Antibody Fv variants against ribosomal protein bS6

The starting design is an antibody Fv set against the beta sheet and neighbouring loops of small ribosomal subunit protein bS6 from Desulfitobacterium hafniense. Every structure and outcome described here is computed, and none is measured.

Target sequence: MKAYEVLYVIRPDLDDEAVAATVDKLSEVVTNNGGADVAIDKWGKRRLAYEVNDYREGFYILMNFNGEARTAQEVERIMKISDAVVRFLTTKKED

Starting design: VH: QVQLKQSGPGLVQPSQSLSITCTVSGFSLTSYFIHWVRQSPGKGLEWLGVILLGGGTLYNTPFTSRLSINKDNSKSQVFFKMNSLQSNDTAIYYCARPGPYEVPIFEYWGQGTLVTVSA VL: DILLTQSPVILSVSPGERVSFSCRASQSYGDDLHWYQQRTNGSPRLLIKYASESLSGIPSRFSGSGSGTDFTLSINSVESEDIADYYCQQSDFALVTFGAGTKLELK

The predicted pose of the binder on its target:
Amino acid sequence: MKAYEVLYVIRPDLDDEAVAATVDKLSEVVTNNGGADVAIDKWGKRRLAYEVNDYREGFYILMNFNGEARTAQEVERIMKISDAVVRFLTTKKED
Amino acid sequence: QVQLKQSGPGLVQPSQSLSITCTVSGFSLTSYFIHWVRQSPGKGLEWLGVILLGGGTLYNTPFTSRLSINKDNSKSQVFFKMNSLQSNDTAIYYCARPGPYEVPIFEYWGQGTLVTVSA
Amino acid sequence: DILLTQSPVILSVSPGERVSFSCRASQSYGDDLHWYQQRTNGSPRLLIKYASESLSGIPSRFSGSGSGTDFTLSINSVESEDIADYYCQQSDFALVTFGAGTKLELK
Repeated sequence: MKAYEVLYVIRPDLDDEAVAATVDKLSEVVTNNGGADVAIDKWGKRRLAYEVNDYREGFYILMNFNGEARTAQEVERIMKISDAVVRFLTTKKED
Repeated sequence: QVQLKQSGPGLVQPSQSLSITCTVSGFSLTSYFIHWVRQSPGKGLEWLGVILLGGGTLYNTPFTSRLSINKDNSKSQVFFKMNSLQSNDTAIYYCARPGPYEVPIFEYWGQGTLVTVSA
Repeated sequence: DILLTQSPVILSVSPGERVSFSCRASQSYGDDLHWYQQRTNGSPRLLIKYASESLSGIPSRFSGSGSGTDFTLSINSVESEDIADYYCQQSDFALVTFGAGTKLELK
């Protein structure tokens, strides 16, 4: 088990229900793939550092969890194929 | 009043480790990332890495195998460690605070820690 | 991978002259380009953010322009206190890149 911290950005043009569904889906991917202790911190809609696919803002989500490398890999795979996630950054904690 | 205060200067022997503590005040480490940047005569400013709110880290590729950043949010301290130093690691090392969240615009810098690696 | 190319390496000018610093990005990230001054023995100092946004406490002689891949920092009348190294900086999400810097010196 390692501690992971994932920052991801959801398209600004989704309604609250679609945003919540995306967050719930990614949290479920963690728990279904050997992860636990999911903590979600929603930052709200924020300006991107630069324009991505004509978007200058998005919904920022910080997700912390404990899991295995396969947990983090499956989360990344799902984010890559999601049409809701504009970008993401996966990090792991030291120790 | 935002402040980043770094531990003092160091003389390091080749192949040994460097440790710097950055103590912050005027803001919380639960609200801001902390980045590390060094400056050397040969390379100017060079980004080393970042530690996120919960302790997740990302390192510049050349440093991935020998850099370790940790923190203690309750003590307002960030701990920088780099292993296997050589003479070309002689530099001034800085901790810096970006804007809130992921936006890396560095308005606040530590005073710098001069690290000299003896030949 | 972001690559920032600053030119020239050294600028030598007389007090009162206008100077321009060039920074060229390998990819376009809109106006995500920031400028720093570093005097000898000092920490870097943010001068301009988002290509052209001025900051409180920075002399009005400093200005920035450009977007996309070509950016310019200007000092419209150089003073002796402006002797320093100047760096541009860009990011890709949390990954940060600095240019190699341009040294400003007075004749």

Heavy and light chain residues carry the prefixes H: and L:, and target residues have none. Numbering is sequential along each chain, not by an antibody scheme.

CDR-H2 lies against the target's E5 and the stretch from L89 to E94, making several hydrogen bonds through its backbone. CDR-H1 touches W43, and CDR-H3 reaches W43, R46 and Y60. The light chain covers R47, A49 and Y50, and CDR-L3 extends over the sheet around L7, V9 and R87. This design is the first running best, and each variant is built on the running best of the moment.

1. H:G55→P replaces a CDR-H2 glycine whose backbone hydrogen-bonds to E5. Predicted binding is far weaker, and the model cannot place the Fv reliably. Proline has no amide hydrogen to donate and restricts the backbone, either of which could disrupt the loop's hold on E5.

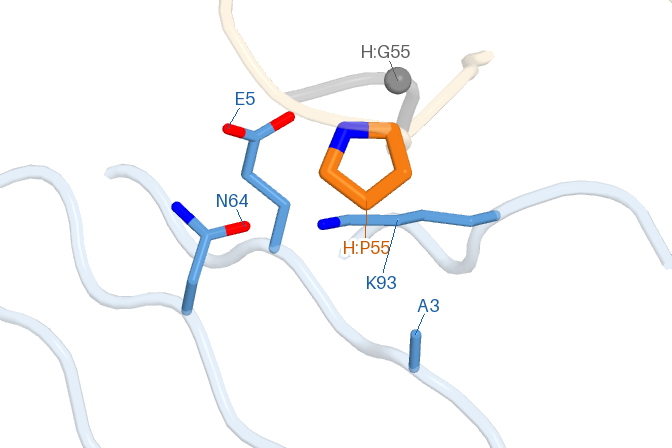
H:G55→P overlaid on the earlier pose near E5, N64 and K93, with the old side chain gray, the new one orange and target residues blue. Here and below, any dashes link polar atoms that lie close in one sampled model; a bond that most other predictions lack is treated as absent in the text.

2. H:F33→I/H:E102→M/L:D31→N alters a ring resting on W43, a glutamate hydrogen-bonded to Y60, and an aspartate paired with R47 and R56. The variant is far inferior by the score, with no dependable docking. It removes an aromatic ring and two negative charges beside an arginine-rich surface, and their effects cannot be separated.

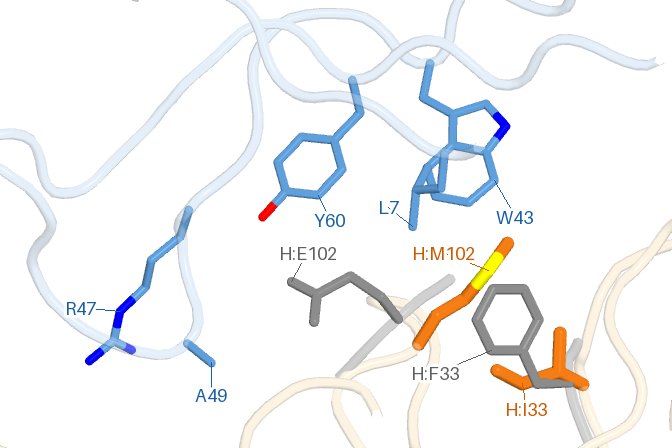
H:E102→M and H:F33→I overlaid on the earlier pose near W43, R47 and Y60.

3. H:G54→Y adds a side chain where the backbone hydrogen-bonds to E5 and K93. Computed binding goes up, and this becomes the running best. The tyrosine keeps those bonds and lies against E5, L62 and N64, so it probably covers spare sheet surface without disturbing the loop.

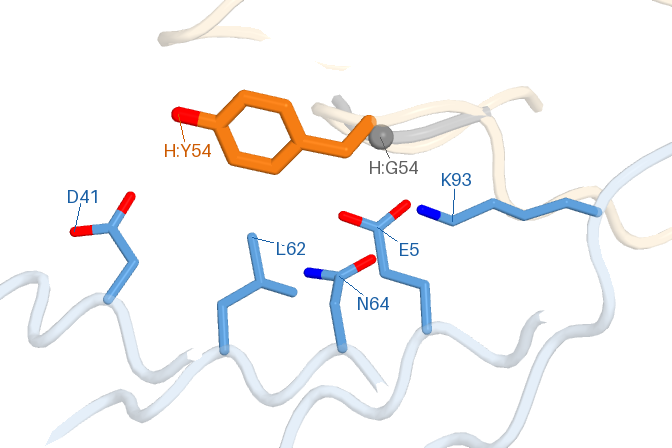
H:G54→Y with E5, L62, N64 and K93.

4. H:Y59→N/L:F93→Q changes a tyrosine that touches and hydrogen-bonds to E94, and a CDR-L3 phenylalanine seated among L7, V9, R87, F88 and L89. The pair comes out far behind in the prediction, and its placement is uncertain. Glutamine seems a poor match for that largely nonpolar patch, though the heavy chain replacement may contribute.

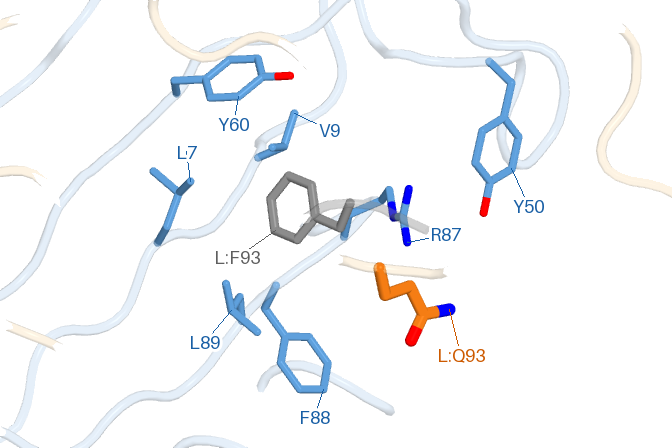
L:F93→Q overlaid on the earlier pose near L7, V9, R87, F88 and L89.

5. H:L58→Y enlarges a CDR-H2 leucine that touches L89. The replacement is computed to be strongly unfavorable, and no trustworthy complex emerges. The ring may be hard to accommodate in the loop as it stands, but the contacts do not establish a cause.

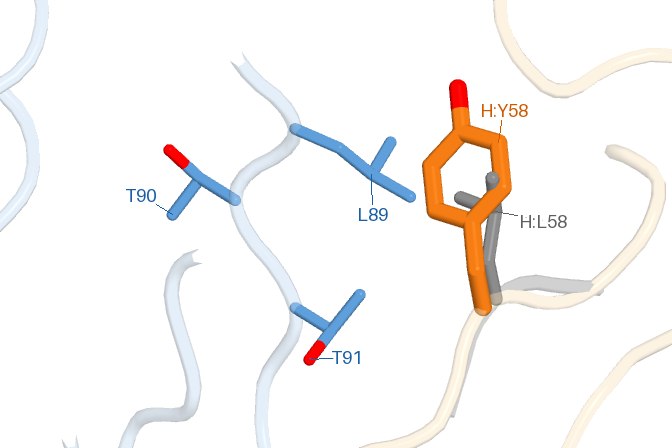
H:L58→Y overlaid on the earlier pose beside L89, T90 and T91.

6. L:Y29→N/L:F93→M/L:A94→R replaces a CDR-L1 ring against Y50, the phenylalanine on the L7 and V9 patch, and an alanine that only grazes L89. Computed binding goes down sharply, leaving the binding mode unresolved. Losing both rings could account for this, as could bringing a positive charge near R87.

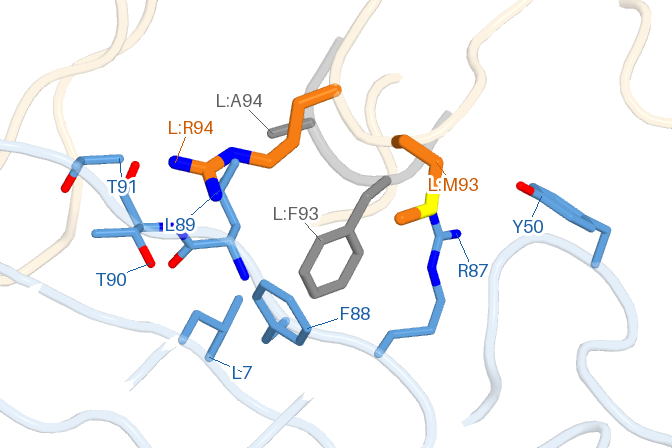
L:F93→M and L:A94→R overlaid on the earlier pose near L7, R87 and L89.

7. H:L52→F/H:Y59→K changes a CDR-H2 leucine against E5 and T91, along with the tyrosine at E94. The variant is superior by the score, and both replacements carry forward. H:F52 keeps the leucine's partners, and H:K59 forms a salt bridge with E94. H:T57 now also bonds to E94, and the H:L53 backbone to E5, while the contacts of H:F33 with L7, H:L53 with W43 and H:Y54 with K93 lapse. Charge pairing is a plausible benefit, but neither replacement is tested alone.

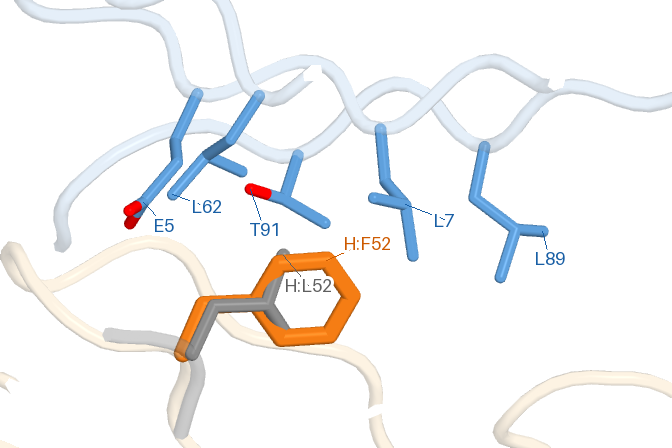
H:L52→F with E5, L7, L62 and T91.

8. H:G55→D/H:Y101→F changes the glycine bonded to E5 and removes the hydroxyl from a CDR-H3 tyrosine lying against R46. Predicted binding is much weaker, without a reliable arrangement of the complex. An aspartate so close to E5 could be repelled, although the missing hydroxyl may matter too.

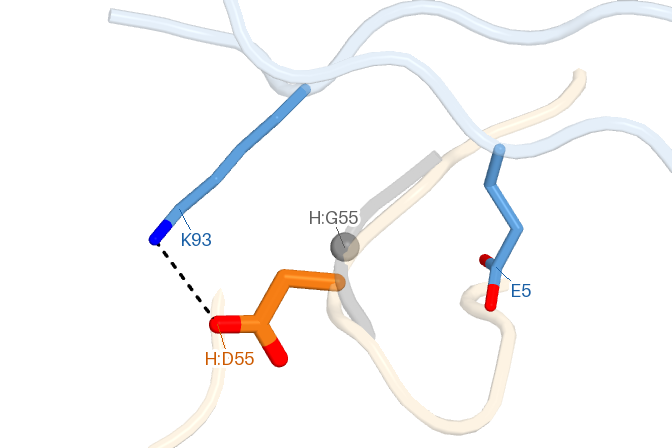
H:G55→D near E5 and K93.

9. H:Y54→L/H:G56→F/H:T57→R rewrites much of CDR-H2. The first two residues bond to E5 through their backbones, the tyrosine also covers L62 and N64, and the threonine pairs backbone to backbone with K92 and bonds to E94. The variant comes out well behind in the prediction and has no settled pose. Bulky side chains at H:G56 and H:T57 may distort a loop that must approach the target closely.

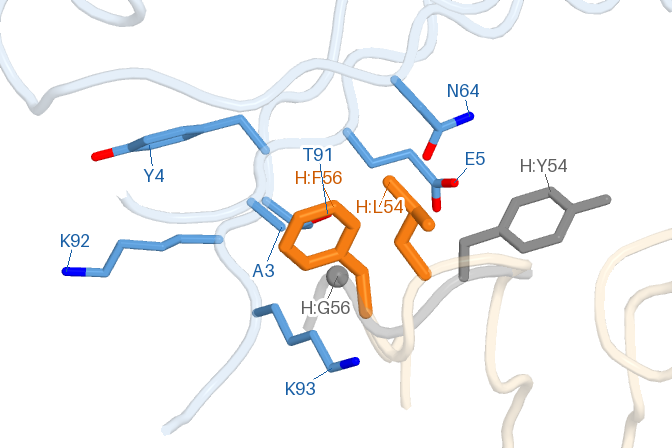
H:G56→F and H:Y54→L near E5, N64, K92 and K93.

10. H:L58→Y/H:P104→N/L:D32→N changes the leucine now touching L89 and T91, a CDR-H3 proline with no lasting target contact, and a CDR-L1 aspartate against A49. Predicted binding is stronger, and all three enter the running best. L:N32 stays on A49 and adds a hydrogen bond to the L48 backbone, H:Y58 touches L89, and H:N104 makes no persistent contact. Elsewhere L:E53 pairs with R47, H:F52 reaches L62 and L:Y29 reaches A49, while H:E102 leaves Y60, H:V103 leaves A49 and L:D92 loses its bond to Y50. The new backbone bond may help. Since H:L58→Y alone was strongly unfavorable in variant 5, its effect seems to depend on the companion replacements or those from variant 7.

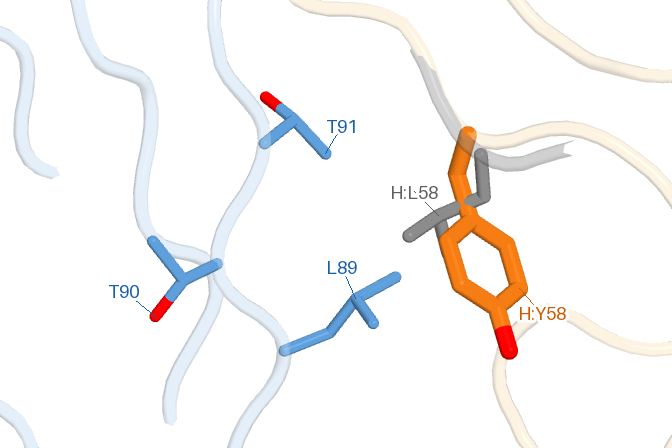
H:L58→Y with L89, T90 and T91.

11. H:F52→H/H:Y101→F/H:E102→M alters the ring amid E5, L7, L62 and T91, the tyrosine against W43 and R46, and a glutamate that now only brushes W43. The combination is computed to be very unfavorable, and the docking is unreliable. Histidine may be too polar for its partly hydrophobic site. However, both CDR-H3 replacements also appeared in earlier variants with large losses, so the cause stays open.

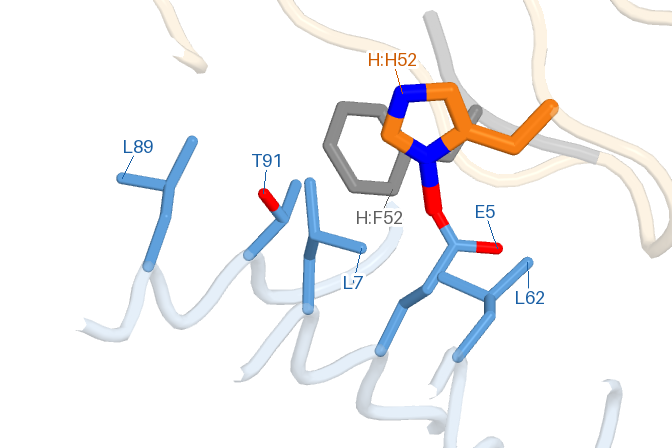
H:F52→H with E5, L7, L62 and T91.

12. L:G30→V adds a small branched side chain at a CDR-L1 position with no regular target contact. Computed binding is essentially unchanged, and the running best keeps its glycine. The valine touches R56, but this contact, probably a peripheral one, brings no evident gain.

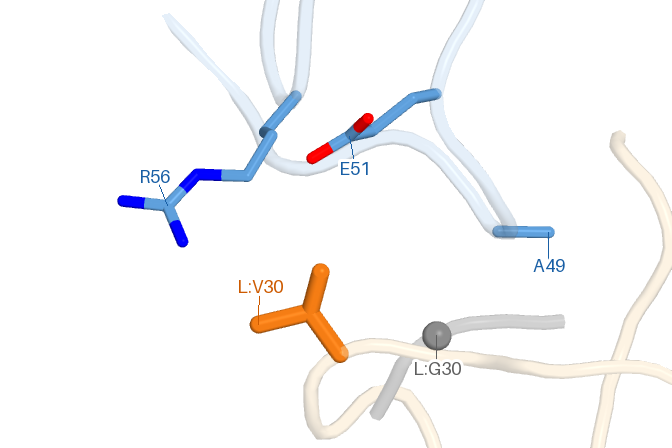
L:G30→V near A49, E51 and R56.

13. H:G55→L/H:T57→S/H:Y58→W changes the glycine at E5, the threonine at K92 and E94, and the tyrosine on L89. The variant is inferior by the score. H:L55 keeps the bond to E5 and touches K93, and H:W58 spans L89 and T91. H:S57 retains the hydrogen bonds but no longer nestles against E94. The lost methyl group or strain from replacing glycine may outweigh the added contacts.

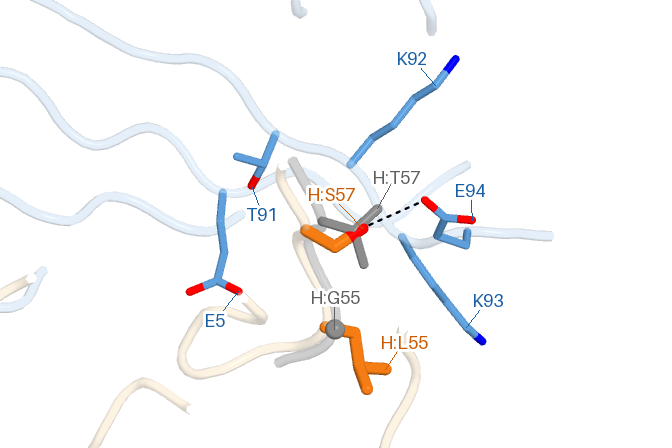
H:G55→L and H:T57→S with E5, K92, K93 and E94.

14. H:F33→D/L:Y50→I replaces the CDR-H1 ring against W43 and L62 and the CDR-L2 ring against R47. Computed binding goes down steeply, and the model finds no convincing placement. Burying a carboxylate beside tryptophan and leucine is probably costly, and isoleucine cannot offer the arginine an aromatic face.

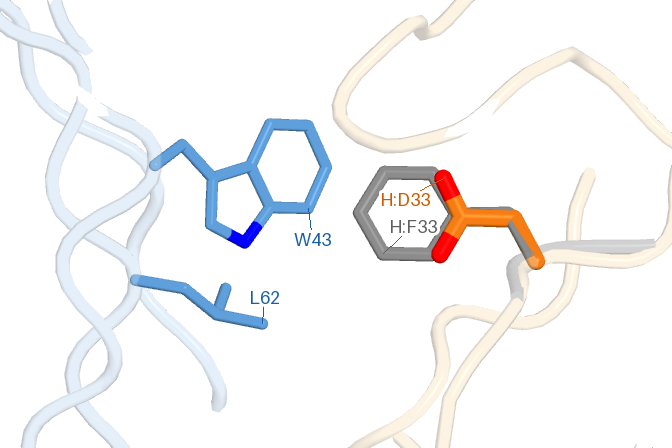
H:F33→D overlaid on the earlier pose beside W43 and L62.

15. H:Y101→W/L:D92→G changes the tyrosine that touches W43 and R46, with a backbone bond to the latter, and the CDR-L3 aspartate paired with R87. The variant comes out behind in the prediction. Tryptophan keeps both neighbours but loses the backbone bond, and glycine gives up the salt bridge and merely skims A49. Either lost polar interaction could explain the decline.

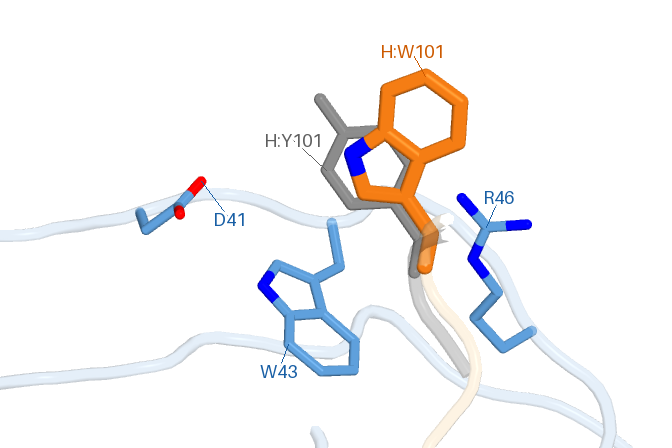
H:Y101→W with D41, W43 and R46.

16. H:F33→L/L:F93→D replaces the ring on W43 and L62 and the ring among L7, V9, Y60, R87, F88 and L89. Predicted binding is weaker. H:L33 retains only W43, and L:D93 retains only R87, now with a salt bridge. H:F52 gains L89 and L:N32 bonds to the A49 backbone, while L:Y29 leaves A49. The new polar contacts apparently do not repay the lost hydrophobic coverage.

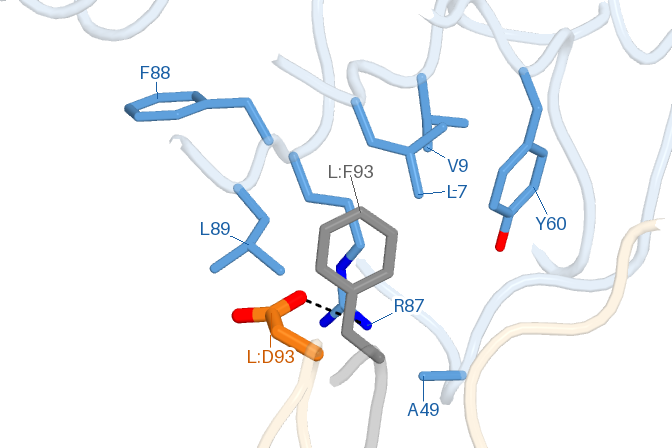
L:F93→D with L7, V9, Y60, R87, F88 and L89.

17. H:Y54→Q/H:Y58→R replaces the tyrosine at E5 and N64 and the one on L89. The pair is computed to be unfavorable. Both new residues keep the old partners, H:R58 adds a bond to the T90 backbone, L:A94 gains L89 and L:Y29 loses A49. These contacts do not readily explain the outcome, though flexible side chains may cover the sheet less well than rings.

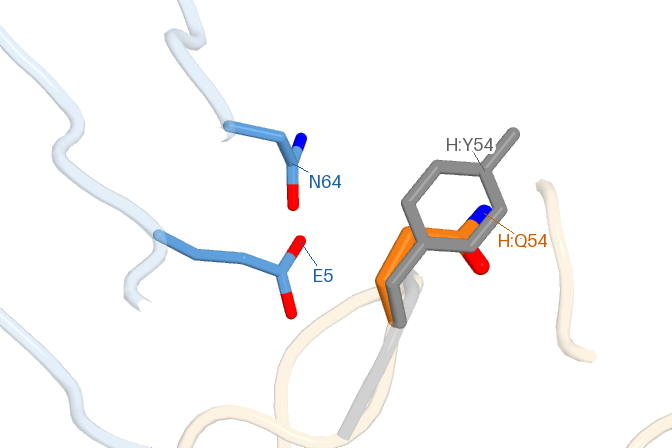
H:Y54→Q with E5 and N64.

18. H:Y54→S/H:G56→S/L:N32→D changes the tyrosine at E5 and N64, a glycine bonded to E5, and the asparagine that touches A49 and bonds to the L48 backbone. The variant is markedly inferior by the score, with no credible pose. Aspartate cannot donate a side-chain hydrogen bond as asparagine does, but earlier designs docked with it, so the CDR-H2 replacements probably contribute.

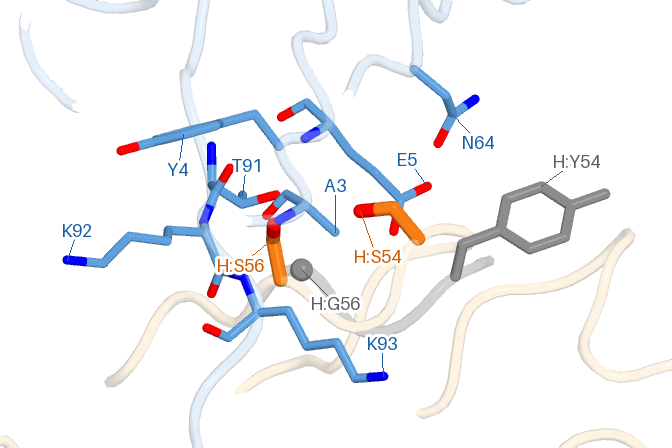
H:Y54→S and H:G56→S overlaid on the earlier pose near E5, N64 and K93.

The overall best is variant 10, which carries H:L52→F/H:G54→Y/H:L58→Y/H:Y59→K/H:P104→N/L:D32→N. Its predicted binding is far stronger than that of the starting design, and its interface is modelled with confidence.

Final design: VH: QVQLKQSGPGLVQPSQSLSITCTVSGFSLTSYFIHWVRQSPGKGLEWLGVIFLYGGTYKNTPFTSRLSINKDNSKSQVFFKMNSLQSNDTAIYYCARPGPYEVNIFEYWGQGTLVTVSA VL: DILLTQSPVILSVSPGERVSFSCRASQSYGDNLHWYQQRTNGSPRLLIKYASESLSGIPSRFSGSGSGTDFTLSINSVESEDIADYYCQQSDFALVTFGAGTKLELK

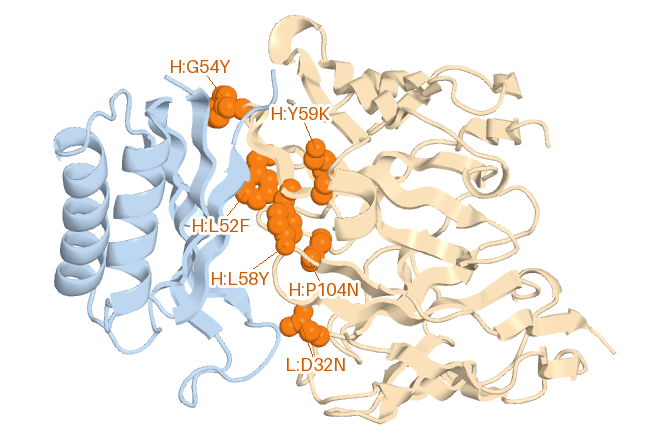
The whole final complex, with the target pale blue, the binder pale orange and side chains that differ from the start as orange spheres.

Against this target, the predictions favor a CDR-H2 whose backbone, from H:L53 to H:G56, hydrogen-bonds to E5, with glycine kept at positions 55 and 56. They favor H:T57 paired with K92 and a lysine at H:59 facing E94. Aromatic rings suit the sheet: H:F33 at W43 and L62, H:F52 at L7, L62 and T91, H:Y101 at W43 and R46, and L:F93 on the patch around L7, V9 and L89. Tyrosine at H:54 is the one gain shown by a single replacement, whereas tyrosine at H:58 depends on its context.

On the light chain, the favored design meets R47 with L:D31, L:E53 and the ring of L:Y50, and meets R87 with L:D92. It also rests L:Y29 against A49 and Y50 and offers a neutral amide, L:N32, to the L48 backbone. The predictions argue against proline at H:55 and, less firmly because the replacements came in groups, against crowding the CDR-H2 glycines, trading interface rings for small or polar side chains, and removing the acids that face arginines.